# Substitutions in a minibinder against TsaB

The target is TsaB from Eubacteriaceae, the tRNA (adenosine(37)-N6)-threonylcarbamoyltransferase complex dimerization subunit type 1.

Target sequence: MNTLTIDTSSIVASVAILNEEKLIGEMIINHQKKHSEKLMISVDHLLTDGGLSIKDIDVFGIVSGPGSFTGLRIGMATIKGFAQALNKPVVGVSTLEGLAMNIPFANGLVCPILDAQRNQTYTGAFHFEGGHLVRDMEDSVLEIDVLLEFLKNRKEPIYFLGDGLPRFSETLLKACPTGVSVPNYLNMNRASSAAALVLERALKGKVSHYREIEPVYIRPSYAEEHKK

Starting binder sequence: MTKEEILKEYLEFQKKYKKNDSSLIKSSIAILQRVLEYALESDDEDDAEDLFSLFQSAQEYAEKAKEKEDDDDDDDDDDDFR

Here is the predicted structure of the unmutated complex.
């Protein structure tokens, strides 16, 4: 079973082709203003170097959010287009689930932190049991103080990652004695991490039709708030 | 580029390629359709501009696939079983 997964939920654009045997290839581009220009070229490059055509993909994966309004739509349009044309199923993955999968060997709580502006974070909480991702908190937009109350009195290590770290790491690490900031090369969304969940869910038959998946936005875009 | 310009480009591209049975071209047409649907839902100029960049990339992808098919068909031996 070959999967192709796209993550354009943030400034980072990533594409991965994964099957049961290996990661065939991954592209990660952490360069603002180039997502939409390079996405199709990246897909073509990975397929060609992997010895695959697009019709060899059995399941399409998409990081459906939370994330940026425009970035999510770019990834969603691309995955829905492939799935529609090829009559293939899709699997949606949360941005926060995908980030947690960057550190599947973590021996504590994994707490992805996205910058949601206004002293808020889009966050969730996870841990691993027998190598499987387990959710401890729903994806939520929280004031930092509310998140700190959830993290209060924990004795296990707490791993923080995501684009909210520049804003919140000092506050989080002071309040959480067992807190750890994940290194910057593991501190971004990666399509290969999301693809691991896509493949797992697809093998269990947990798939969707392309019309059933929509982006999950953190906030309405500025344009949507001011359309009226 | 305006919503009307995106629609016009989609219709011209669809007309040029709608009878092509290539998986790559069919995928590109479907991506353009999804781009158009999202662009019609938004009045944000930055959003429309980024969606149009995806549109242009999908057009280029389809043009490359068509050129490969034309070259291969011209040079290919139909009796070759590969």
């Amino acid at each position: 079973m070959n999967t192709l997964t796209i993550d354009t939920s943030s400034i980072v654009a990533s594409v991965a082709i994964l099957n049961e045997e290996k990661l065939i290839g991954e592209m990660i581009i952490n360069h603002q203003k180039k997502h939409s220009e390079k996405l199709m070229i990246s897909v073509d490059h990975l397929l060609t170097d992997g010895g695959l055509s697009i019709k060899d993909i059995d399941v399409f994966g998409i990081v459906s959010g939370p994330g940026s309004f425009t970035g999510l739509r770019i990834g969603m349009a691309t995955i829905k287009g492939f799935a529609q044309a090829l009559n293939k199923p899709v699997v949606g993955v949360s941005t926060l689930e995908g980030l947690a999968m960057n550190i599947p060997f973590a021996n504590g709580l994994v707490c992805p932190i996205l910058d949601a502006q206004r002293n808020q974070t889009y966050t969730g909480a996870f841990h691993f049991e027998g190598g499987h991702l387990v959710r401890d908190m729903e994806d939520s937009v929280l004031e930092i103080d509310v998140l700190l109350e959830f993290l209060k009195n924990r004795k296990e290590p707490i791993y923080f990652l995501g684009d909210g770290l520049p804003r919140f790491s000092e506050t989080l690490l002071k309040a959480c004695p067992t807190g750890v900031s994940v290194p910057n090369y593991l501190n971004m969304n990666r399509a290969s991490s999301a693809a691991a969940l896509v493949l797992e869910r697809a093998l269990k038959g947990k798939v969707s039709h392309y019309r059933e998946i929509e982006p999950v936005y953190i906030r309405p875009s500025y344009a949507e708030e001011h359309k009226k | 580029m305006t919503k009307e310009e995106i629609l016009k480009e989609y219709l011209e591209f669809q007309k040029k390629y709608k009878k092509n049975d290539s998986s790559l071209i069919k995928s590109s047409i479907a991506i353009l359709q999804r781009v158009l649907e999202y662009a019609l839902e938004s009045d944000d100029e930055d959003d429309a501009e980024d969606l149009f960049s995806l549109f242009q990339s999908a057009q280029e992808y389809a043009e490359k696939a068509k050129e490969k098919e034309d070259d291969d068909d011209d040079d290919d031996d139909d009796d070759d079983f590969r």

All structures and outcomes here are computed rather than measured, and each change in binding reflects how a predictive model rates that variant's interface.

## Round 1: Asp50Glu and Tyr61Leu

The binder takes glutamate in place of Asp50 and leucine in place of Tyr61, both on its third helix. Asp50 touches the target's Thr70 and hydrogen-bonds to Ser36 through a backbone contact, while Tyr61 lies against the target's Met40 and Asp44.

Predicted binding is far weaker, and the starting design stays. The model cannot place the variant reliably, so there are no new contacts to read. Glutamate keeps the charge, which suggests that its extra length, the loss of the ring at 61, or both are responsible.

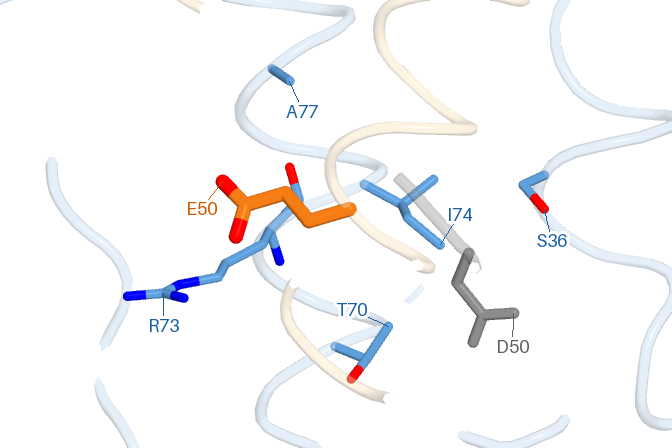
Asp50Glu overlaid on the earlier pose near the target's Ser36, Thr70 and Arg73, with the old side chain gray, the new one orange and target residues blue. In every panel, a dashed line is a polar contact in that particular model; the text follows the consensus of the predictions, so the two can differ.

## Round 2: Glu41Ile and Tyr61Glu

Isoleucine goes in place of the binder's Glu41, on the second helix, and glutamate in place of Tyr61. Glu41 forms a salt bridge with the target's Arg73, and Tyr61 covers its Met40 and Asp44.

The variant comes out behind in the prediction, with an uncertain pose. Isoleucine cannot form a salt bridge, and Glu61 would bring negative charge toward the target's Asp44, so either could contribute.

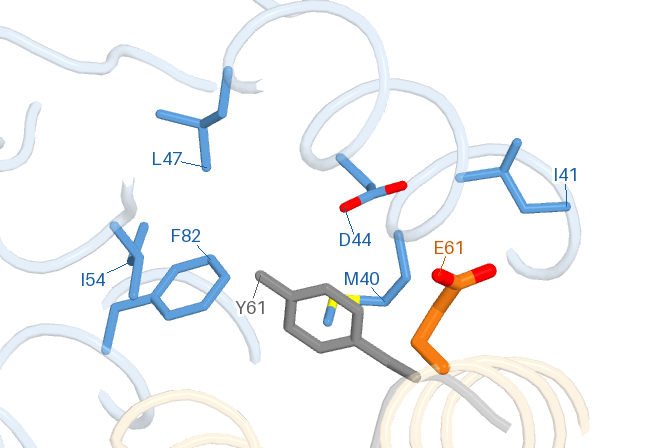
Tyr61Glu with the target's Met40, Ile41 and Asp44.

## Round 3: Tyr38Lys and Leu54Asp

This round puts lysine in place of the binder's Tyr38 and aspartate in place of Leu54. Tyr38, on the second helix, rests on the target's Arg73, Met76 and Ala77. Leu54, on the third, meets the target's Ile74.

The pair falls far behind in the prediction, and no dependable pose emerges. Both substitutions bring charge to largely nonpolar contacts, where shedding water is probably costly.

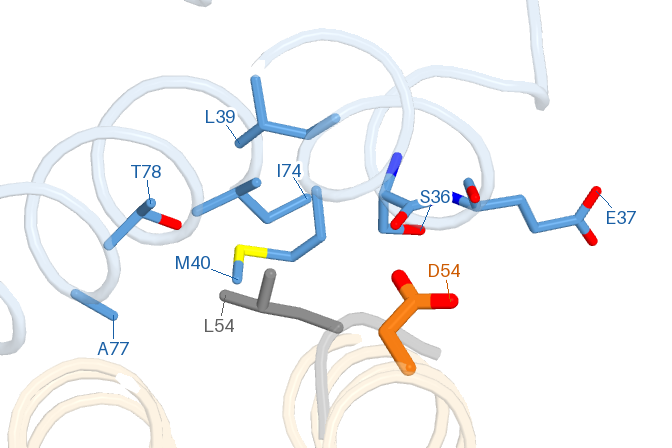
Leu54Asp overlaid on the earlier pose, among the target's Leu39, Met40, Ile74 and Thr78.

## Round 4: Ile31Asn and Leu54Phe

Here the binder has asparagine in place of Ile31 and phenylalanine in place of Leu54. Ile31, on the second helix, nestles among the target's Met40, Thr78, Gly81 and Phe82, while Leu54 touches its Ile74.

Predicted binding is much weaker, and the binder's placement is unclear. A polar amide seems ill suited to the hydrophobic site around position 31. That could mask any effect of the ring at 54.

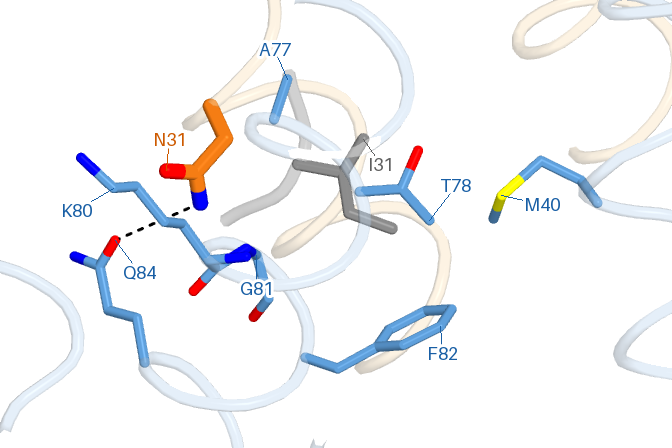
Ile31Asn with the target's Met40, Thr78, Gly81 and Phe82.

## Round 5: Lys26Val and Asp50Leu

The substitutions are valine in place of the binder's Lys26, which only grazes the target's Ala85, and leucine in place of Asp50, which contacts the target's Ser36 and Thr70.

This variant comes out well behind in the prediction, without a settled pose. Leucine may fit poorly among the polar neighbors of position 50. Valine is also less favorable in a helix than lysine, so it could unsettle the second helix.

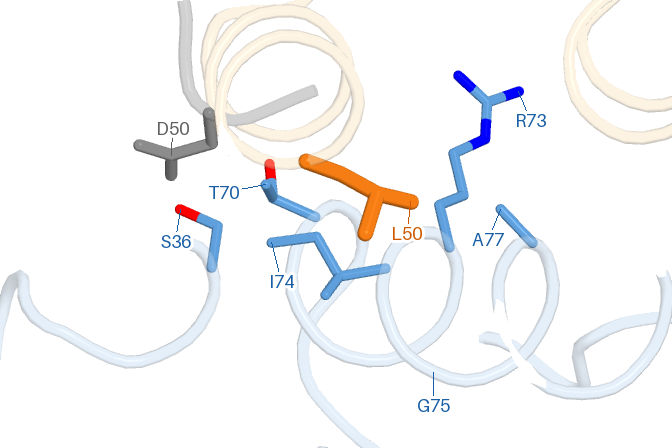
Asp50Leu overlaid on the earlier pose beside the target's Ser36, Thr70 and Ile74.

## Round 6: Arg34Asp and Tyr38Trp

On the binder's second helix, aspartate stands in place of Arg34 and tryptophan in place of Tyr38. Arg34 lies along the target's Ala77 and Lys80, hydrogen-bonds to its Gln84 and sits near the like charge of its Arg211. Tyr38 covers the target's Arg73, Met76 and Ala77.

Predicted binding is weaker, and the pose is unreliable. Although negative charge might seem welcome here, aspartate may be too short to keep the contacts of position 34, and tryptophan may be too bulky.

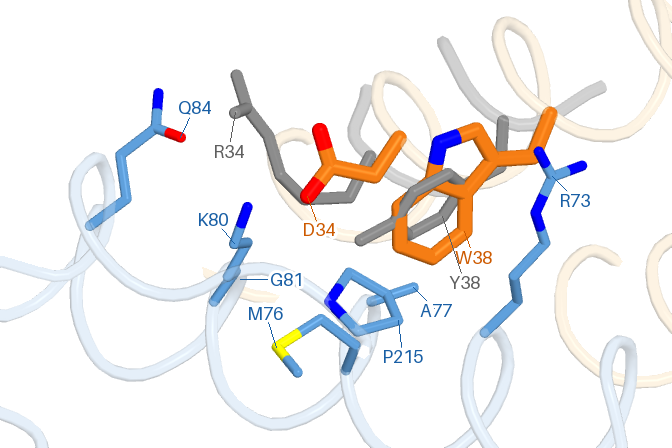
Tyr38Trp and Arg34Asp with the target's Arg73, Met76, Ala77, Lys80 and Gln84.

## Round 7: Ile31Val and Tyr38Leu

The binder receives valine in place of Ile31 and leucine in place of Tyr38. Ile31 fills the site around the target's Met40 and Phe82, and Tyr38 lies over its Met76 and Ala77.

The prediction puts the variant behind and leaves its position in doubt. Both new side chains are hydrophobic but smaller, so they may leave gaps.

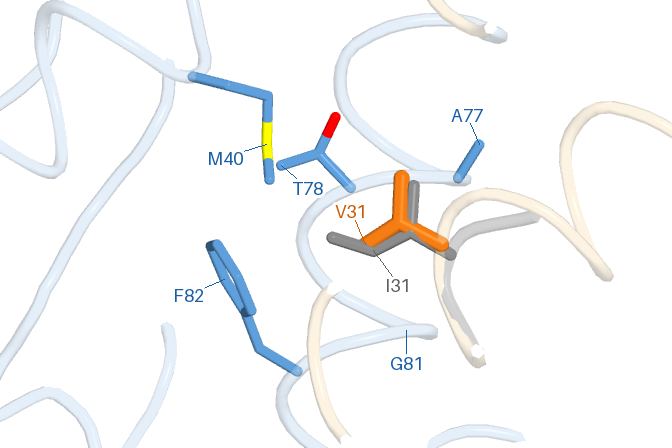
Ile31Val among the target's Met40, Thr78, Gly81 and Phe82.

## Round 8: Glu41Gln and Asp50Tyr

Glutamine goes in place of the binder's Glu41, the salt-bridge partner of the target's Arg73. Tyrosine goes in place of Asp50, next to the target's Ser36 and Thr70.

Predicted binding is far weaker, with no trustworthy pose. Two negative charges disappear near the target's arginine, and a large ring may crowd position 50. All three replacements for Asp50 are larger than it, though none is tested alone.

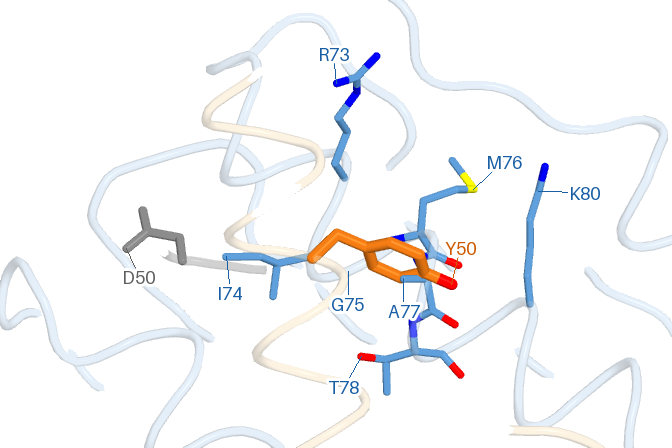
Asp50Tyr overlaid on the earlier pose near the target's Arg73, Ile74 and Ala77.

## Round 9: Tyr38Arg and Ser57Ala

This variant has arginine in place of the binder's Tyr38 and alanine in place of Ser57. Tyr38 leans on the target's Arg73, Met76 and Ala77. Ser57, on the third helix, touches the target's Met40 and hydrogen-bonds to the backbone of its Ser36.

It comes out far behind in the prediction and cannot be placed with confidence. Arg38 may be repelled by the target's Arg73, and alanine lacks serine's hydrogen-bonding hydroxyl.

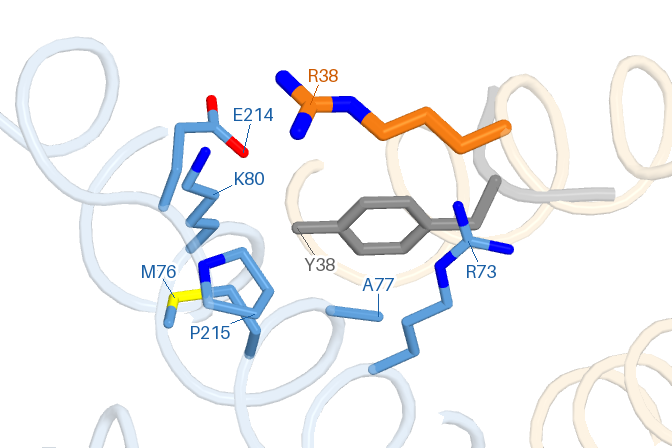
Tyr38Arg overlaid on the earlier pose with the target's Arg73, Met76, Ala77 and Lys80.

## Round 10: Tyr38Trp and Asp43Asn

The binder again takes tryptophan in place of Tyr38, over the target's Arg73, Met76 and Ala77. With it comes asparagine in place of Asp43, a loop residue with no lasting target contact.

Predicted binding is weaker, and the pose is uncertain. Tryptophan is common to this round and round 6, which suggests that an aromatic ring of a different shape is not enough at 38. An indirect effect from the loop remains possible.

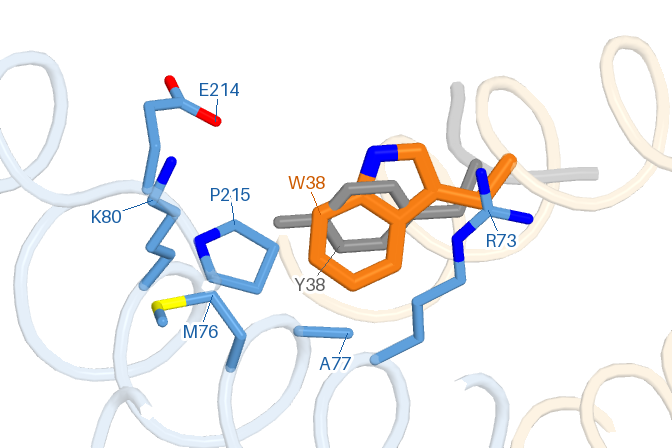
Tyr38Trp beside the target's Arg73, Met76, Ala77 and Pro215.

## Round 11: Lys26Ile and Asp43Ser

Isoleucine stands in place of the binder's Lys26, which just brushes the target's Ala85. Serine stands in place of Asp43, which has no regular partner on the target.

The variant lands far behind in the prediction, with no reliable pose. The contacts do not explain this loss.

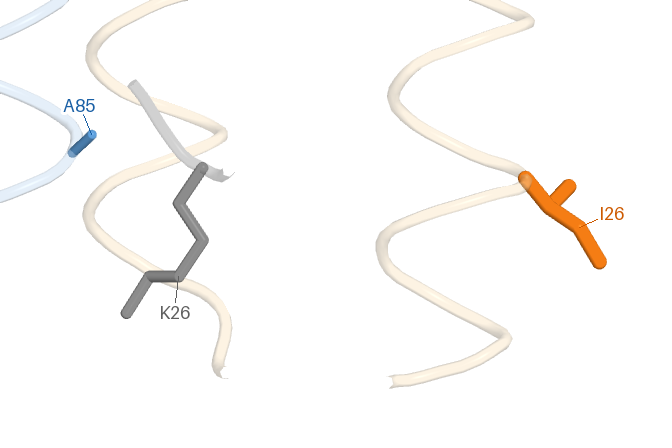
Lys26Ile overlaid on the earlier pose near the target's Ala85.

## Round 12: Ser23Met and Ile31Phe

The binder gets methionine in place of Ser23, which meets the target's Lys55, and phenylalanine in place of Ile31, which sits against the target's Met40, Thr78, Gly81 and Phe82.

Predicted binding is much weaker, and no clear placement results. Polar, smaller and larger residues at 31 have now all appeared in losing pairs. This suggests a close fit for isoleucine, though Met23 may share the responsibility here.

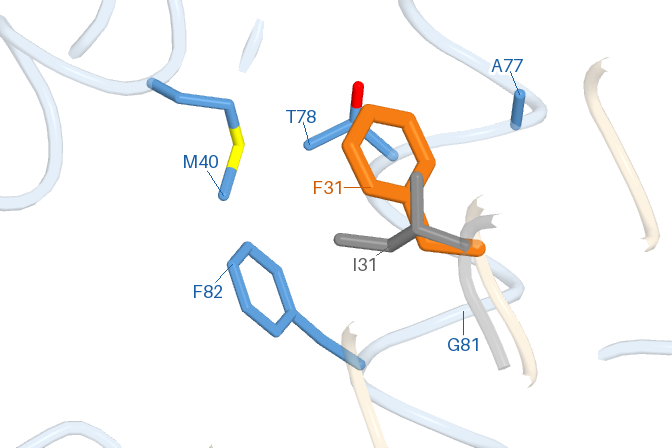
Ile31Phe with the target's Met40, Thr78, Gly81 and Phe82.

## Round 13: Tyr38Asn and Leu54Ile

Here asparagine is in place of the binder's Tyr38 and isoleucine in place of Leu54. The old residues touch one target helix, the tyrosine at Arg73, Met76 and Ala77 and the leucine at Ile74.

The prediction leaves this pair far behind, with a doubtful pose. Asparagine probably covers too little of the surface under the ring, and isoleucine's branching near the backbone may also alter the fit.

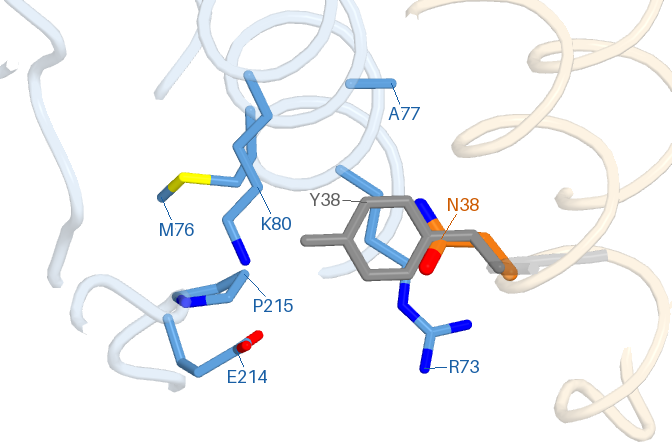
Tyr38Asn overlaid on the earlier pose beside the target's Arg73, Met76 and Ala77.

## Round 14: Asp44Leu and Asp47Glu

Leucine goes in place of the binder's Asp44, a loop residue without consistent target contact, and glutamate in place of Asp47. On the third helix, Asp47 touches the target's Phe69, hydrogen-bonds to its Thr70 and forms a salt bridge with its Arg73.

Predicted binding is far weaker, and the pose is unresolved. The longer acid may miss these partners, or leucine may disturb the loop leading into the helix.

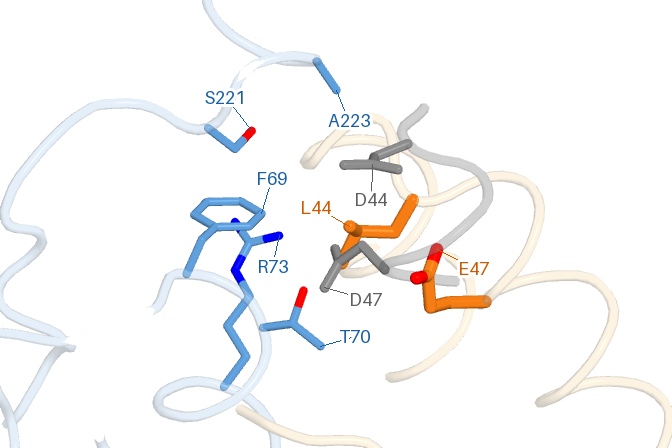
Asp47Glu and Asp44Leu overlaid on the earlier pose near the target's Phe69, Thr70 and Arg73.

## Round 15: Leu54Tyr and Tyr61Phe

The binder takes tyrosine in place of Leu54, which touches the target's Ile74, and phenylalanine in place of Tyr61, which lies on the target's Met40 and Asp44.

The variant comes out far ahead in the prediction and becomes the best design so far, with both substitutions carried forward. Tyr54 reaches the target's Ser36, Leu39 and Met40 as well as Ile74, and hydrogen-bonds to its Thr78. Phe61 keeps the old contacts and adds the target's Ile41.

Tyrosine probably fills space that leucine leaves open while giving its hydroxyl a partner, and phenylalanine preserves a ring on a mostly nonpolar patch. Neither is tested alone. Round 4 cannot establish the hydroxyl's value, because Phe54 comes with Asn31 there.

Elsewhere, the binder's Ser53 gains a hydrogen bond to the target's Glu37, which Ser57 now also touches, and Arg34 comes near the like charge of the target's Lys80. The binder's Gln33 and Asp50 lose their hydrogen bonds to the target's Gln84 and Ser36 respectively, and Glu41 loses its salt bridge. Those interactions appear dispensable in this design.

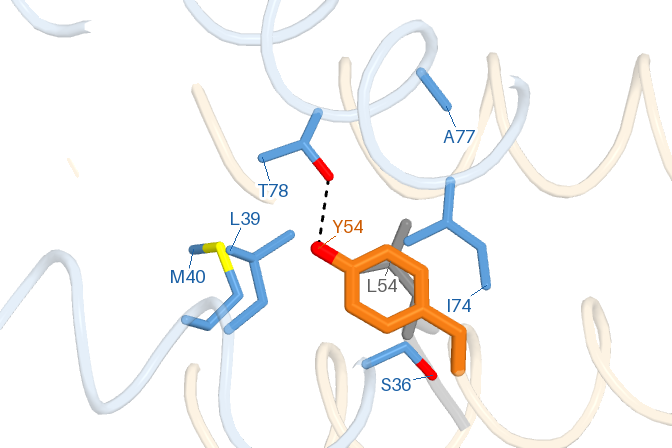
Leu54Tyr among the target's Ser36, Leu39, Met40, Ile74 and Thr78.

## Round 16: Arg34His and Ser42Ala

The best design so far receives histidine in place of Arg34 and alanine in place of Ser42. Arg34 now rests on the target's Ala77, Lys80 and Tyr210 and hydrogen-bonds to its Gln84. Ser42, in a loop, makes only glancing contact with the target's Arg73.

Predicted binding is stronger, and both substitutions are kept. His34 retains the packing and the hydrogen bond, while Ala42 stays marginal. The binder's Asp47 loses its salt bridge to the target's Arg73.

Histidine is usually neutral, so it plausibly relieves repulsion from the target's Lys80 while preserving contacts that the shorter aspartate of round 6 may miss. Alanine could also contribute.

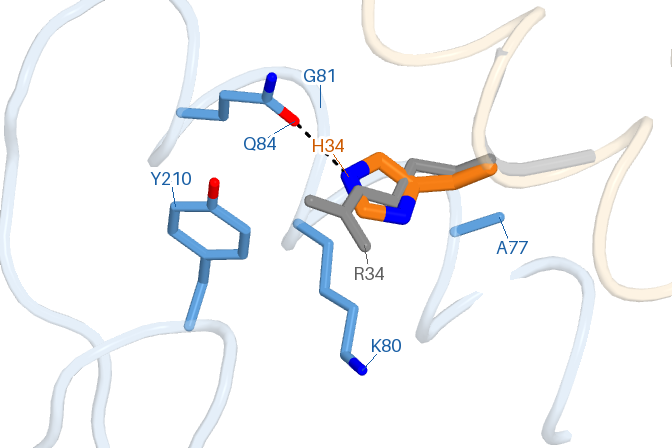
Arg34His with the target's Ala77, Lys80, Gln84 and Tyr210.

## Round 17: Gln33Lys and Val35Thr

On the binder's second helix, lysine goes in place of Gln33, which skims the target's Gln84, and threonine in place of Val35, which rests on the target's Ala77.

Predicted binding is about the same, and neither substitution is kept. Lys33 has no persistent target contact, and Thr35 only brushes the target's Ala77. These light contacts seem to contribute little.

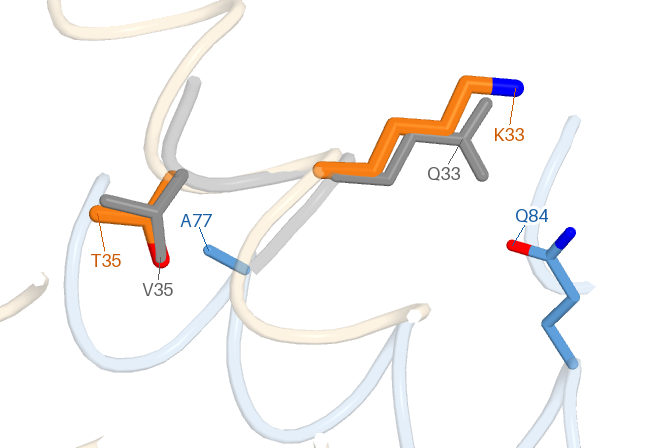
Val35Thr and Gln33Lys near the target's Ala77 and Gln84.

## The resulting design

The overall best is the round 16 design, carrying His34, Ala42, Tyr54 and Phe61. Its modelled interface is confident, and its predicted binding is far stronger than that of the starting design.

Final binder sequence: MTKEEILKEYLEFQKKYKKNDSSLIKSSIAILQHVLEYALEADDEDDAEDLFSYFQSAQEFAEKAKEKEDDDDDDDDDDDFR

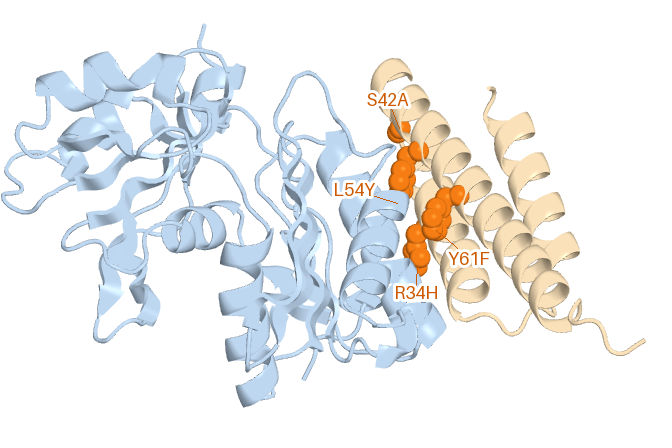
The final complex, with the target pale blue, the binder pale orange and the side chains that differ from the start as orange spheres.

## What this target wants from a binder

The predictions favor close packing by the binder's second and third helices, supported by well-placed hydrogen bonds. Because the substitutions come in pairs, each preference is an inference.

On the second helix, they favor isoleucine at 31 against the target's Met40, Thr78, Gly81 and Phe82. Position 34 suits histidine, which can reach the target's Gln84 without a full positive charge beside its Lys80. Position 38 suits tyrosine, which in the final model covers the target's Arg73, Met76, Ala77 and Pro215 and hydrogen-bonds to its Glu214.

On the third helix, the largest predicted gain comes from tyrosine at 54, bonded to the target's Thr78, together with phenylalanine at 61, over its Met40 and Ile41. Short polar side chains complete this face: Asp47 hydrogen-bonds to the target's Thr70, Asp50 forms a salt bridge with its Lys34, and Ser53 and Ser57 meet its Glu37.

The predictions argue against charge at binder positions 38, 54 and 61, giving up the ring at 38 or 61, enlarging it at 38, changing the size or polarity of Ile31, and putting larger residues at 47 or 50. Positions 33 and 35 look more forgiving, but light contact does not guarantee tolerance, since changing 26 and 43 together makes predicted binding far weaker.